Scientist: The target is a plasmid stabilization protein from the Rhizobium/Agrobacterium group. The site spans helices and a strand near its N-terminus, and the binder is a 79-residue minibinder.

Target sequence: MKLRFTPDAVRDLEELRDWLMPRSPSGHRHVVSAIRAALLRIQDQPQSGRPTARPDIREAIEPRYGFILPYTVRGNVLWVLRVYNARRHPLIWTDDSFG

Starting binder: DLGLSEKDFLFILKVSMSKFKEVRKKGHAVLDAVMKGDRKAALKAASSLLKYYIDHFEPDEANKYAIRMLKKIIKKLKQ

The two are predicted to dock like this:
Amino acid sequence: MKLRFTPDAVRDLEELRDWLMPRSPSGHRHVVSAIRAALLRIQDQPQSGRPTARPDIREAIEPRYGFILPYTVRGNVLWVLRVYNARRHPLIWTDDSFG
Amino acid sequence: DLGLSEKDFLFILKVSMSKFKEVRKKGHAVLDAVMKGDRKAALKAASSLLKYYIDHFEPDEANKYAIRMLKKIIKKLKQ
Repeated sequence: MKLRFTPDAVRDLEELRDWLMPRSPSGHRHVVSAIRAALLRIQDQPQSGRPTARPDIREAIEPRYGFILPYTVRGNVLWVLRVYNARRHPLIWTDDSFG
Repeated sequence: DLGLSEKDFLFILKVSMSKFKEVRKKGHAVLDAVMKGDRKAALKAASSLLKYYIDHFEPDEANKYAIRMLKKIIKKLKQ
């Protein structure tokens, strides 16, 4: 299954890098590795994420650092919608978030 | 920082999660080296991945894009 990131998810990864890299380069490496592992899990098992209020959206939980990765499957593409830590950046979305 | 853009990083992350086992393995080696700031290891790993794409995939649009991105990344790593 192909993996793609929305503009919002790309921005989330950029913000994470911009915040964490100057403070802890090794911490940034560990976080990116944990996020990758969570993404590999949902890519292999797209139904493994927990359900949300939207029936077409599931969430992968990255358990080590507490990242939440909402995603949707459209055809053979898994769209990563956001990459955020719930304590720092609560996910708020509307019907407009998906076009 | 090895002089790689956000577009370069996103590409490296995506290939490290490829459905094709050898692409995923080699892409992970590139990601790991880039994240460590190890220019020599990153160059070696990116060159290995580029060779794998050329040797094992038909030149469809996705594979052509991957080859272009890897050539750009390799050029930046040689600077």

Colleague: Every structure and outcome here is computed rather than measured, by comparing predicted interfaces. Each trial is judged against the baseline, the best design so far.

Scientist: Binder M35, in helix 2, rests against target H28, R29 and V32. Would M35I leave predicted binding unaffected?

Colleague: No, predicted binding drops, so M35 stays. The variant cannot be placed reliably, but the shorter, branched isoleucine may not reach across that patch.

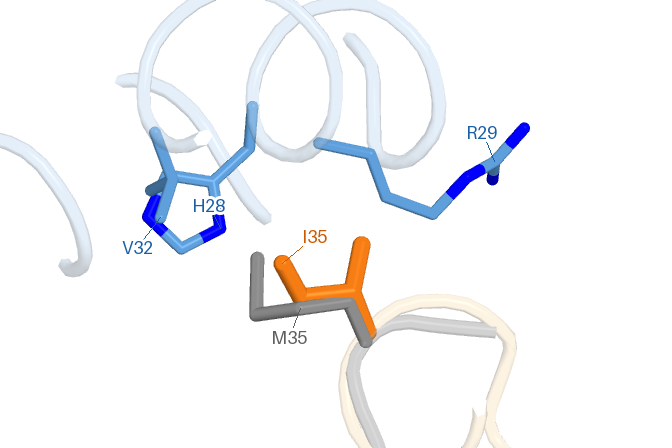
M35I overlaid on the earlier pose near target H28, R29 and V32, with the old side chain gray, the new orange and target residues blue. Each close-up shows one of several predicted models, with close polar atoms joined by dashes; the description keeps to bonds found in a majority of the models.

Scientist: Binder K19, in a loop, has no consistent partner on the target. Is predicted binding preserved, improved or reduced following K19E?

Colleague: Greatly improved, and K19E enters the baseline. E19 meets target M1, while binder F9 gains target R17 and H28, and binder M35 loses that histidine. The acid may suit the positive charge around the target's N-terminus and K2, though no salt bridge appears.

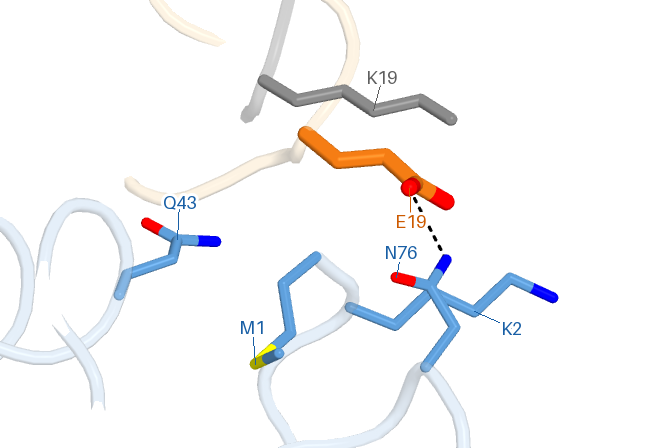
K19E with target M1, K2, Q43 and N76.

Scientist: Binder F9, in helix 1, now lies against target R17, H28 and V32. Does F9D strengthen or weaken the modelled complex?

Colleague: It weakens it sharply, leaving no dependable pose. Aspartate probably cannot replace the ring's broad packing, and burying its charge would be costly.

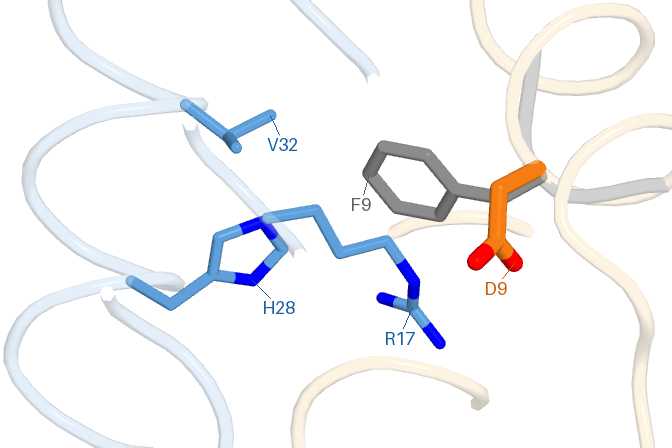
F9D overlaid on the earlier pose, with target R17, H28 and V32.

Scientist: Binder L13, in helix 1, grazes the target's L13, V32 and R36. Is it true that L13R would leave predicted binding unaffected?

Colleague: No, predicted binding falls steeply, and the placement is uncertain. Arginine likely brings too much length and charge into a partly nonpolar spot beside target R36.

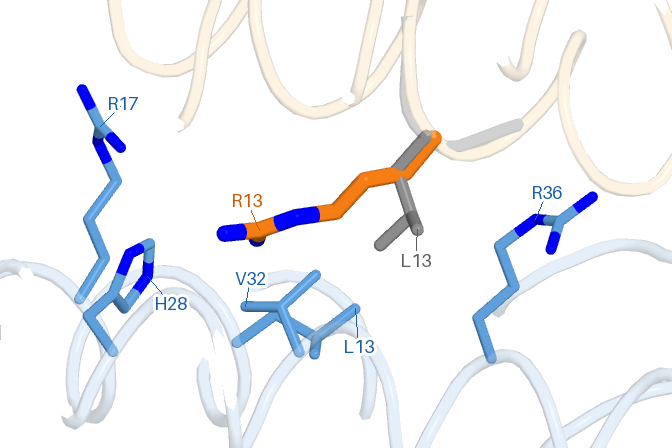
L13R overlaid on the earlier pose, with target L13, R17, H28, V32 and R36.

Scientist: Binder E6, in helix 1, touches target E14 and forms a salt bridge with R17, but sits near the acidic D18. How does predicted binding fare with E6Q?

Colleague: It improves, and E6Q is carried forward. Q6 hydrogen-bonds to target R17, D18 and the backbone of E14, although binder L10 loses target V10. The neutral amide plausibly relieves repulsion while both donating and accepting hydrogen bonds.

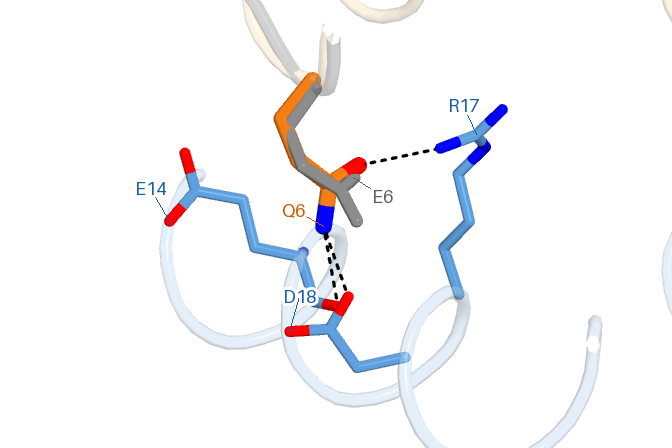
E6Q with target E14, R17 and D18.

Scientist: Binder S16, in helix 1, lies against target R36 and hydrogen-bonds to it, partly through backbone. Does S16L strengthen or weaken the predicted complex?

Colleague: It weakens it greatly, with no trustworthy arrangement. Leucine lacks the hydroxyl and may crowd the arginine.

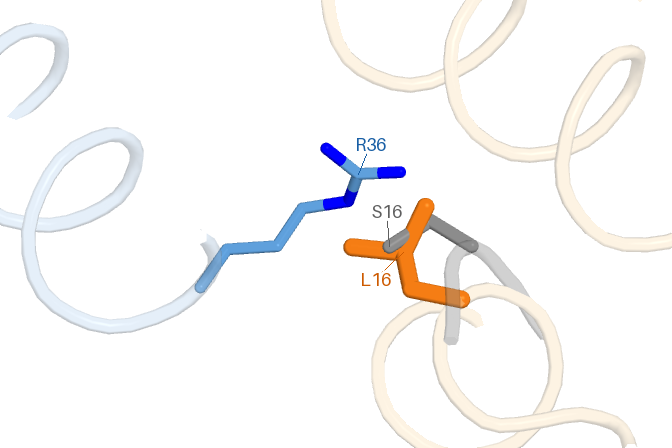
S16L overlaid on the earlier pose, with target R36.

Scientist: Back in the loop, binder E19 touches target M1. Would E19V leave computed binding unchanged?

Colleague: No, computed binding drops heavily, and no pose is convincing. Valine could in principle pack against methionine, so glutamate's charge or reach seems to matter.

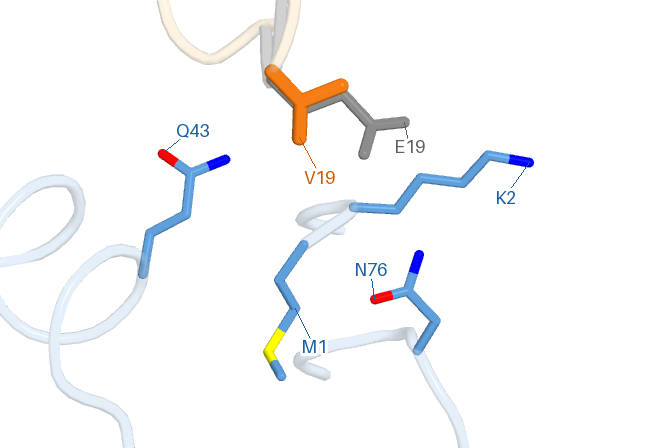
E19V overlaid on the earlier pose, with target M1, K2, Q43 and N76.

Scientist: Binder L13 now sits against the target's own L13. Is predicted binding preserved, improved or reduced following L13Y?

Colleague: Much reduced, without a reliable placement. Tyrosine and arginine are both larger and more polar than leucine, which suggests a snug, nonpolar space.

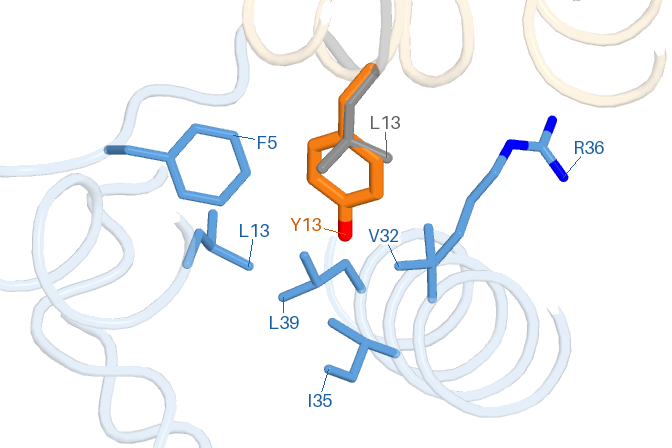
L13Y overlaid on the earlier pose, with target F5, L13, V32, I35, R36 and L39.

Scientist: E19K restores lysine where the binder's glutamate meets target M1. Does it strengthen or weaken the modelled complex?

Colleague: It weakens it markedly. K19 finds no lasting partner, and binder Q6 loses hydrogen bonds to target E14 and D18, although binder L10 and L13 pick up target F5. This supports a preference for an acid in the loop.

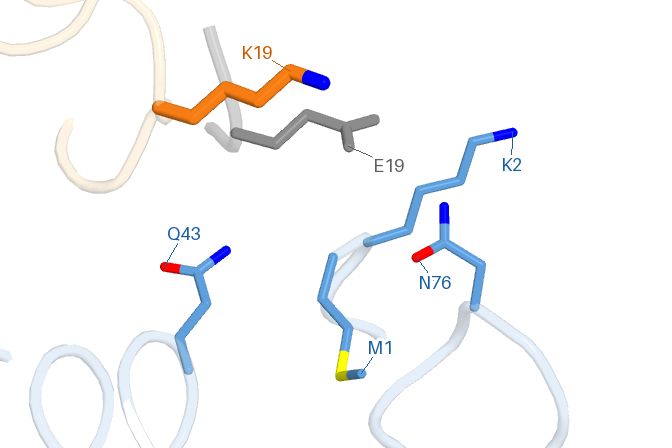
E19K with target M1, K2, Q43 and N76.

Scientist: The binder's H28, in helix 2, leans on target R36. Is predicted binding unaffected by H28K?

Colleague: No, it falls a long way. Lysine still touches target R36, but binder Q6 loses some contact with target E14 and R17. Placing a positive charge beside arginine may unsettle the wider interface.

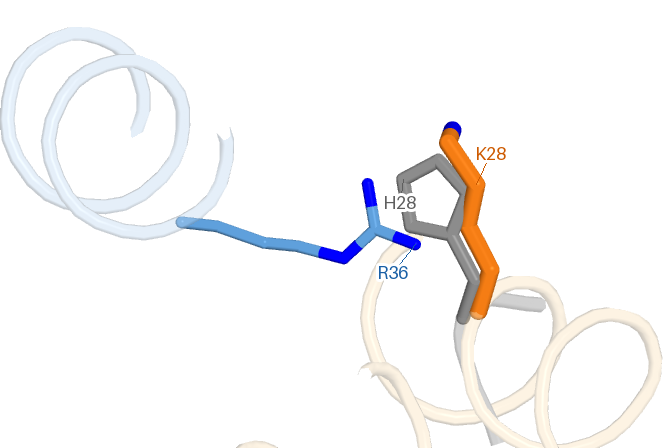
H28K with target R36.

Scientist: Binder L31, also in helix 2, only brushes target R36. Is predicted binding preserved, improved or reduced following L31Q?

Colleague: Greatly reduced. The binder adopts a different pose, with Q31 hydrogen-bonding to target E15 and touching W19. Leucine may help maintain the original arrangement, and new contacts need not mean a better interface.

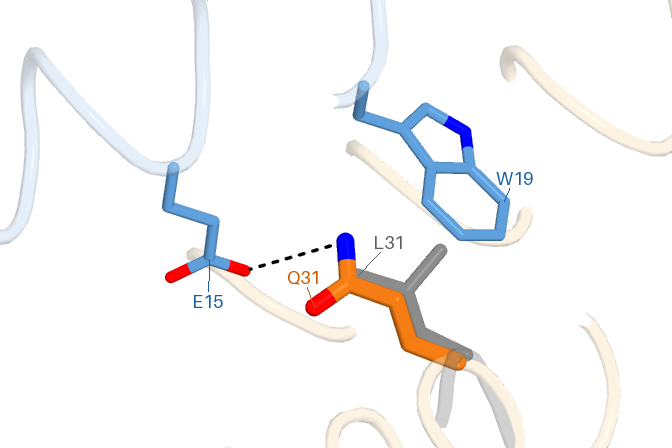
L31Q with the old binder overlaid on the new pose, beside target E15 and W19.

Scientist: Binder K14, in helix 1, is close to another positive charge, target R4. Does K14M strengthen or weaken the predicted complex?

Colleague: It weakens it severely, and the pose becomes uncertain. The contacts do not explain this, since removing a like charge ought to help.

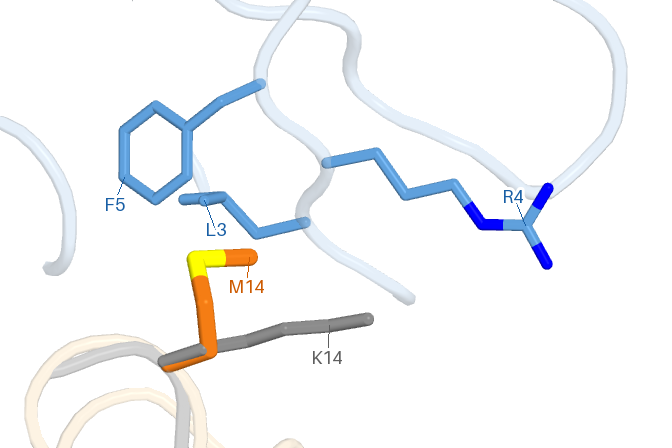
K14M overlaid on the earlier pose, with target L3, R4 and F5.

Scientist: Binder M17, in helix 1, nestles among target L3, F5, R36, L39 and L40, with a backbone hydrogen bond to Q43. Would M17V leave predicted binding unaffected?

Colleague: No, predicted binding rises, and M17V joins the baseline. Valine keeps all those partners except F5, while binder E19, R24 and L31 gain target K2, L40 and V32, respectively. A compact hydrophobic side chain may let the surfaces settle closer.

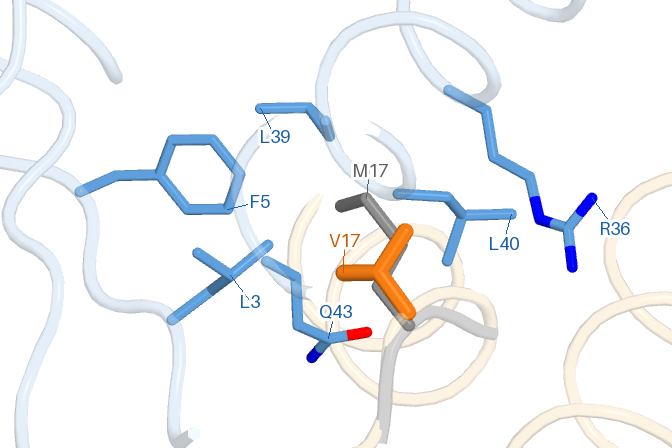
M17V with target L3, F5, R36, L39, L40 and Q43.

Scientist: Binder V17 now occupies that patch of target L3, R36, L39 and L40. What happens to predicted binding with V17D?

Colleague: It is sharply reduced, with no credible pose. Even with target R36 nearby, stripping water from a carboxylate among leucines is probably too costly.

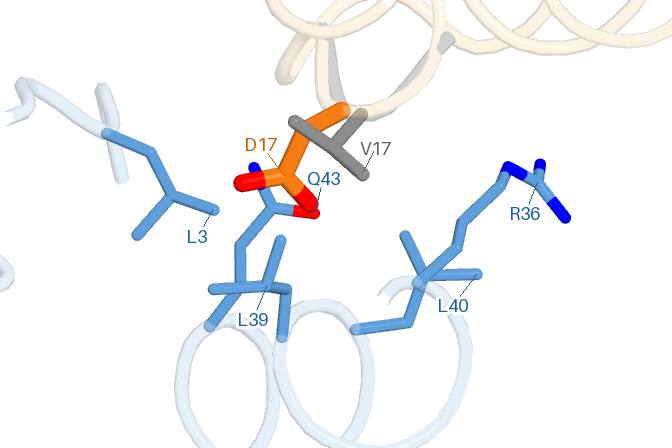
V17D overlaid on the earlier pose, with target L3, R36, L39, L40 and Q43.

Scientist: Binder L10, in helix 1, contacts target L13. Does L10V strengthen or weaken the modelled complex?

Colleague: It does neither appreciably, so leucine stays. The valine touches target V10 instead, and binder Q6 loses its bond to the backbone of target E14. One nonpolar contact seems able to stand in for another here.

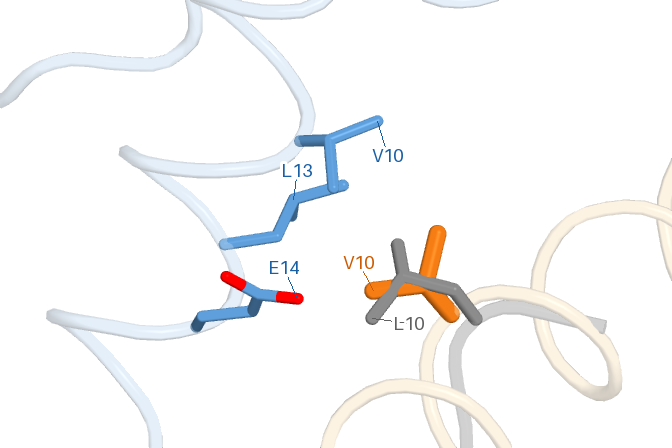
L10V with target V10, L13 and E14.

Scientist: Binder K36, in helix 2, just skims target R29. Is it true that K36R would leave predicted binding unaffected?

Colleague: Yes, essentially, and the substitution is not kept. Arginine makes the same glancing contact, while binder R24 loses target L40. Exchanging positive side chains at the rim probably matters little.

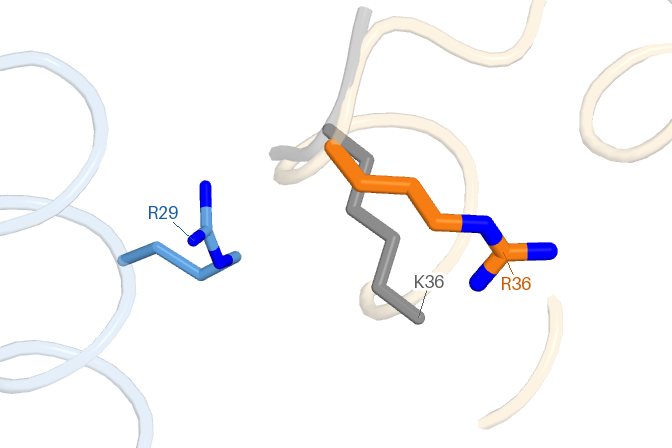
K36R with target R29.

Scientist: V17H replaces the binder's valine among target L3, R36, L39 and L40. Is predicted binding preserved, improved or reduced?

Colleague: Greatly reduced, and the binder has no clear placement. A rigid, polar ring likely fits poorly in a patch that accepts flexible methionine and prefers small valine.

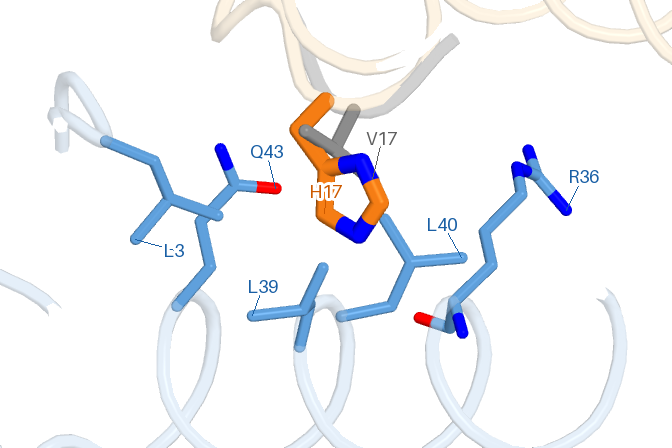
V17H overlaid on the earlier pose, with target L3, R36, L39, L40 and Q43.

Scientist: K36D reverses the charge where binder K36 grazes target R29. Does it strengthen or weaken the predicted complex?

Colleague: Neither, to any real extent, so K36 remains. D36 forms a salt bridge with target R29, while binder M35 loses target H28. The bridge may be too exposed to water to add much, or the lost packing may offset it.

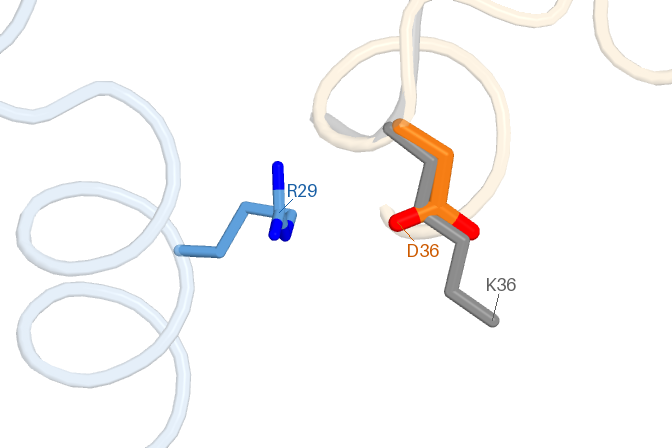
K36D with target R29.

Scientist: Binder Q6 lies against target E14 and R17, hydrogen-bonding to D18 and the E14 backbone. Would Q6N leave predicted binding unaffected?

Colleague: No, predicted binding rises, and Q6N is kept. N6 gives up the backbone bond but still touches target E14, and hydrogen-bonds to R17 and D18. Binder L4 gains a backbone hydrogen bond to target R17, and binder D1 and L10 meet target M21 and V10, respectively. The shorter amide may draw the binder's N-terminal end closer.

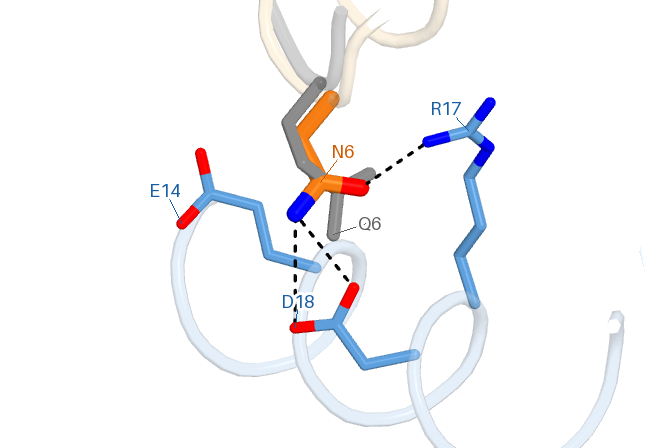
Q6N with target E14, R17 and D18.

Scientist: Which design ranks best overall?

Colleague: The one carrying E6N/M17V/K19E. It ranks far above the start, and its interface is predicted with confidence.

Its sequence: DLGLSNKDFLFILKVSVSEFKEVRKKGHAVLDAVMKGDRKAALKAASSLLKYYIDHFEPDEANKYAIRMLKKIIKKLKQ

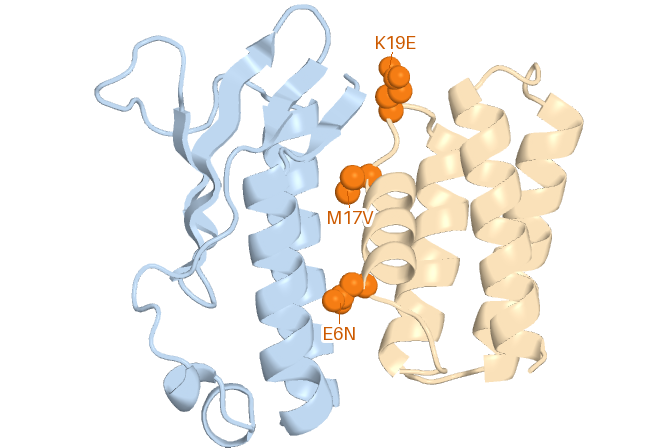
The whole final complex, with the target pale blue, the binder pale orange and side chains that differ from the start as orange spheres.

Scientist: So what does this target want from a binder?

Colleague: The predictions favor a closely fitted nonpolar center. That means a small hydrophobic residue at binder position 17 against target L3, L39 and L40, phenylalanine at 9 against target R17, H28 and V32, and leucine at 13 facing target L13. Binder L31 and M35 add packing around target V32.

Around that center, they favor a short neutral amide at binder position 6 for target R17 and D18, glutamate at 19 near the target's N-terminus, and binder S16 and H28 holding target R36. Binder K14 is preferred to methionine for unclear reasons, while position 10 tolerates valine and 36 accepts either charge. The predictions argue against charged or bulky polar residues in the center, leucine at binder position 16, lysine at 28, and giving up the acid at 19.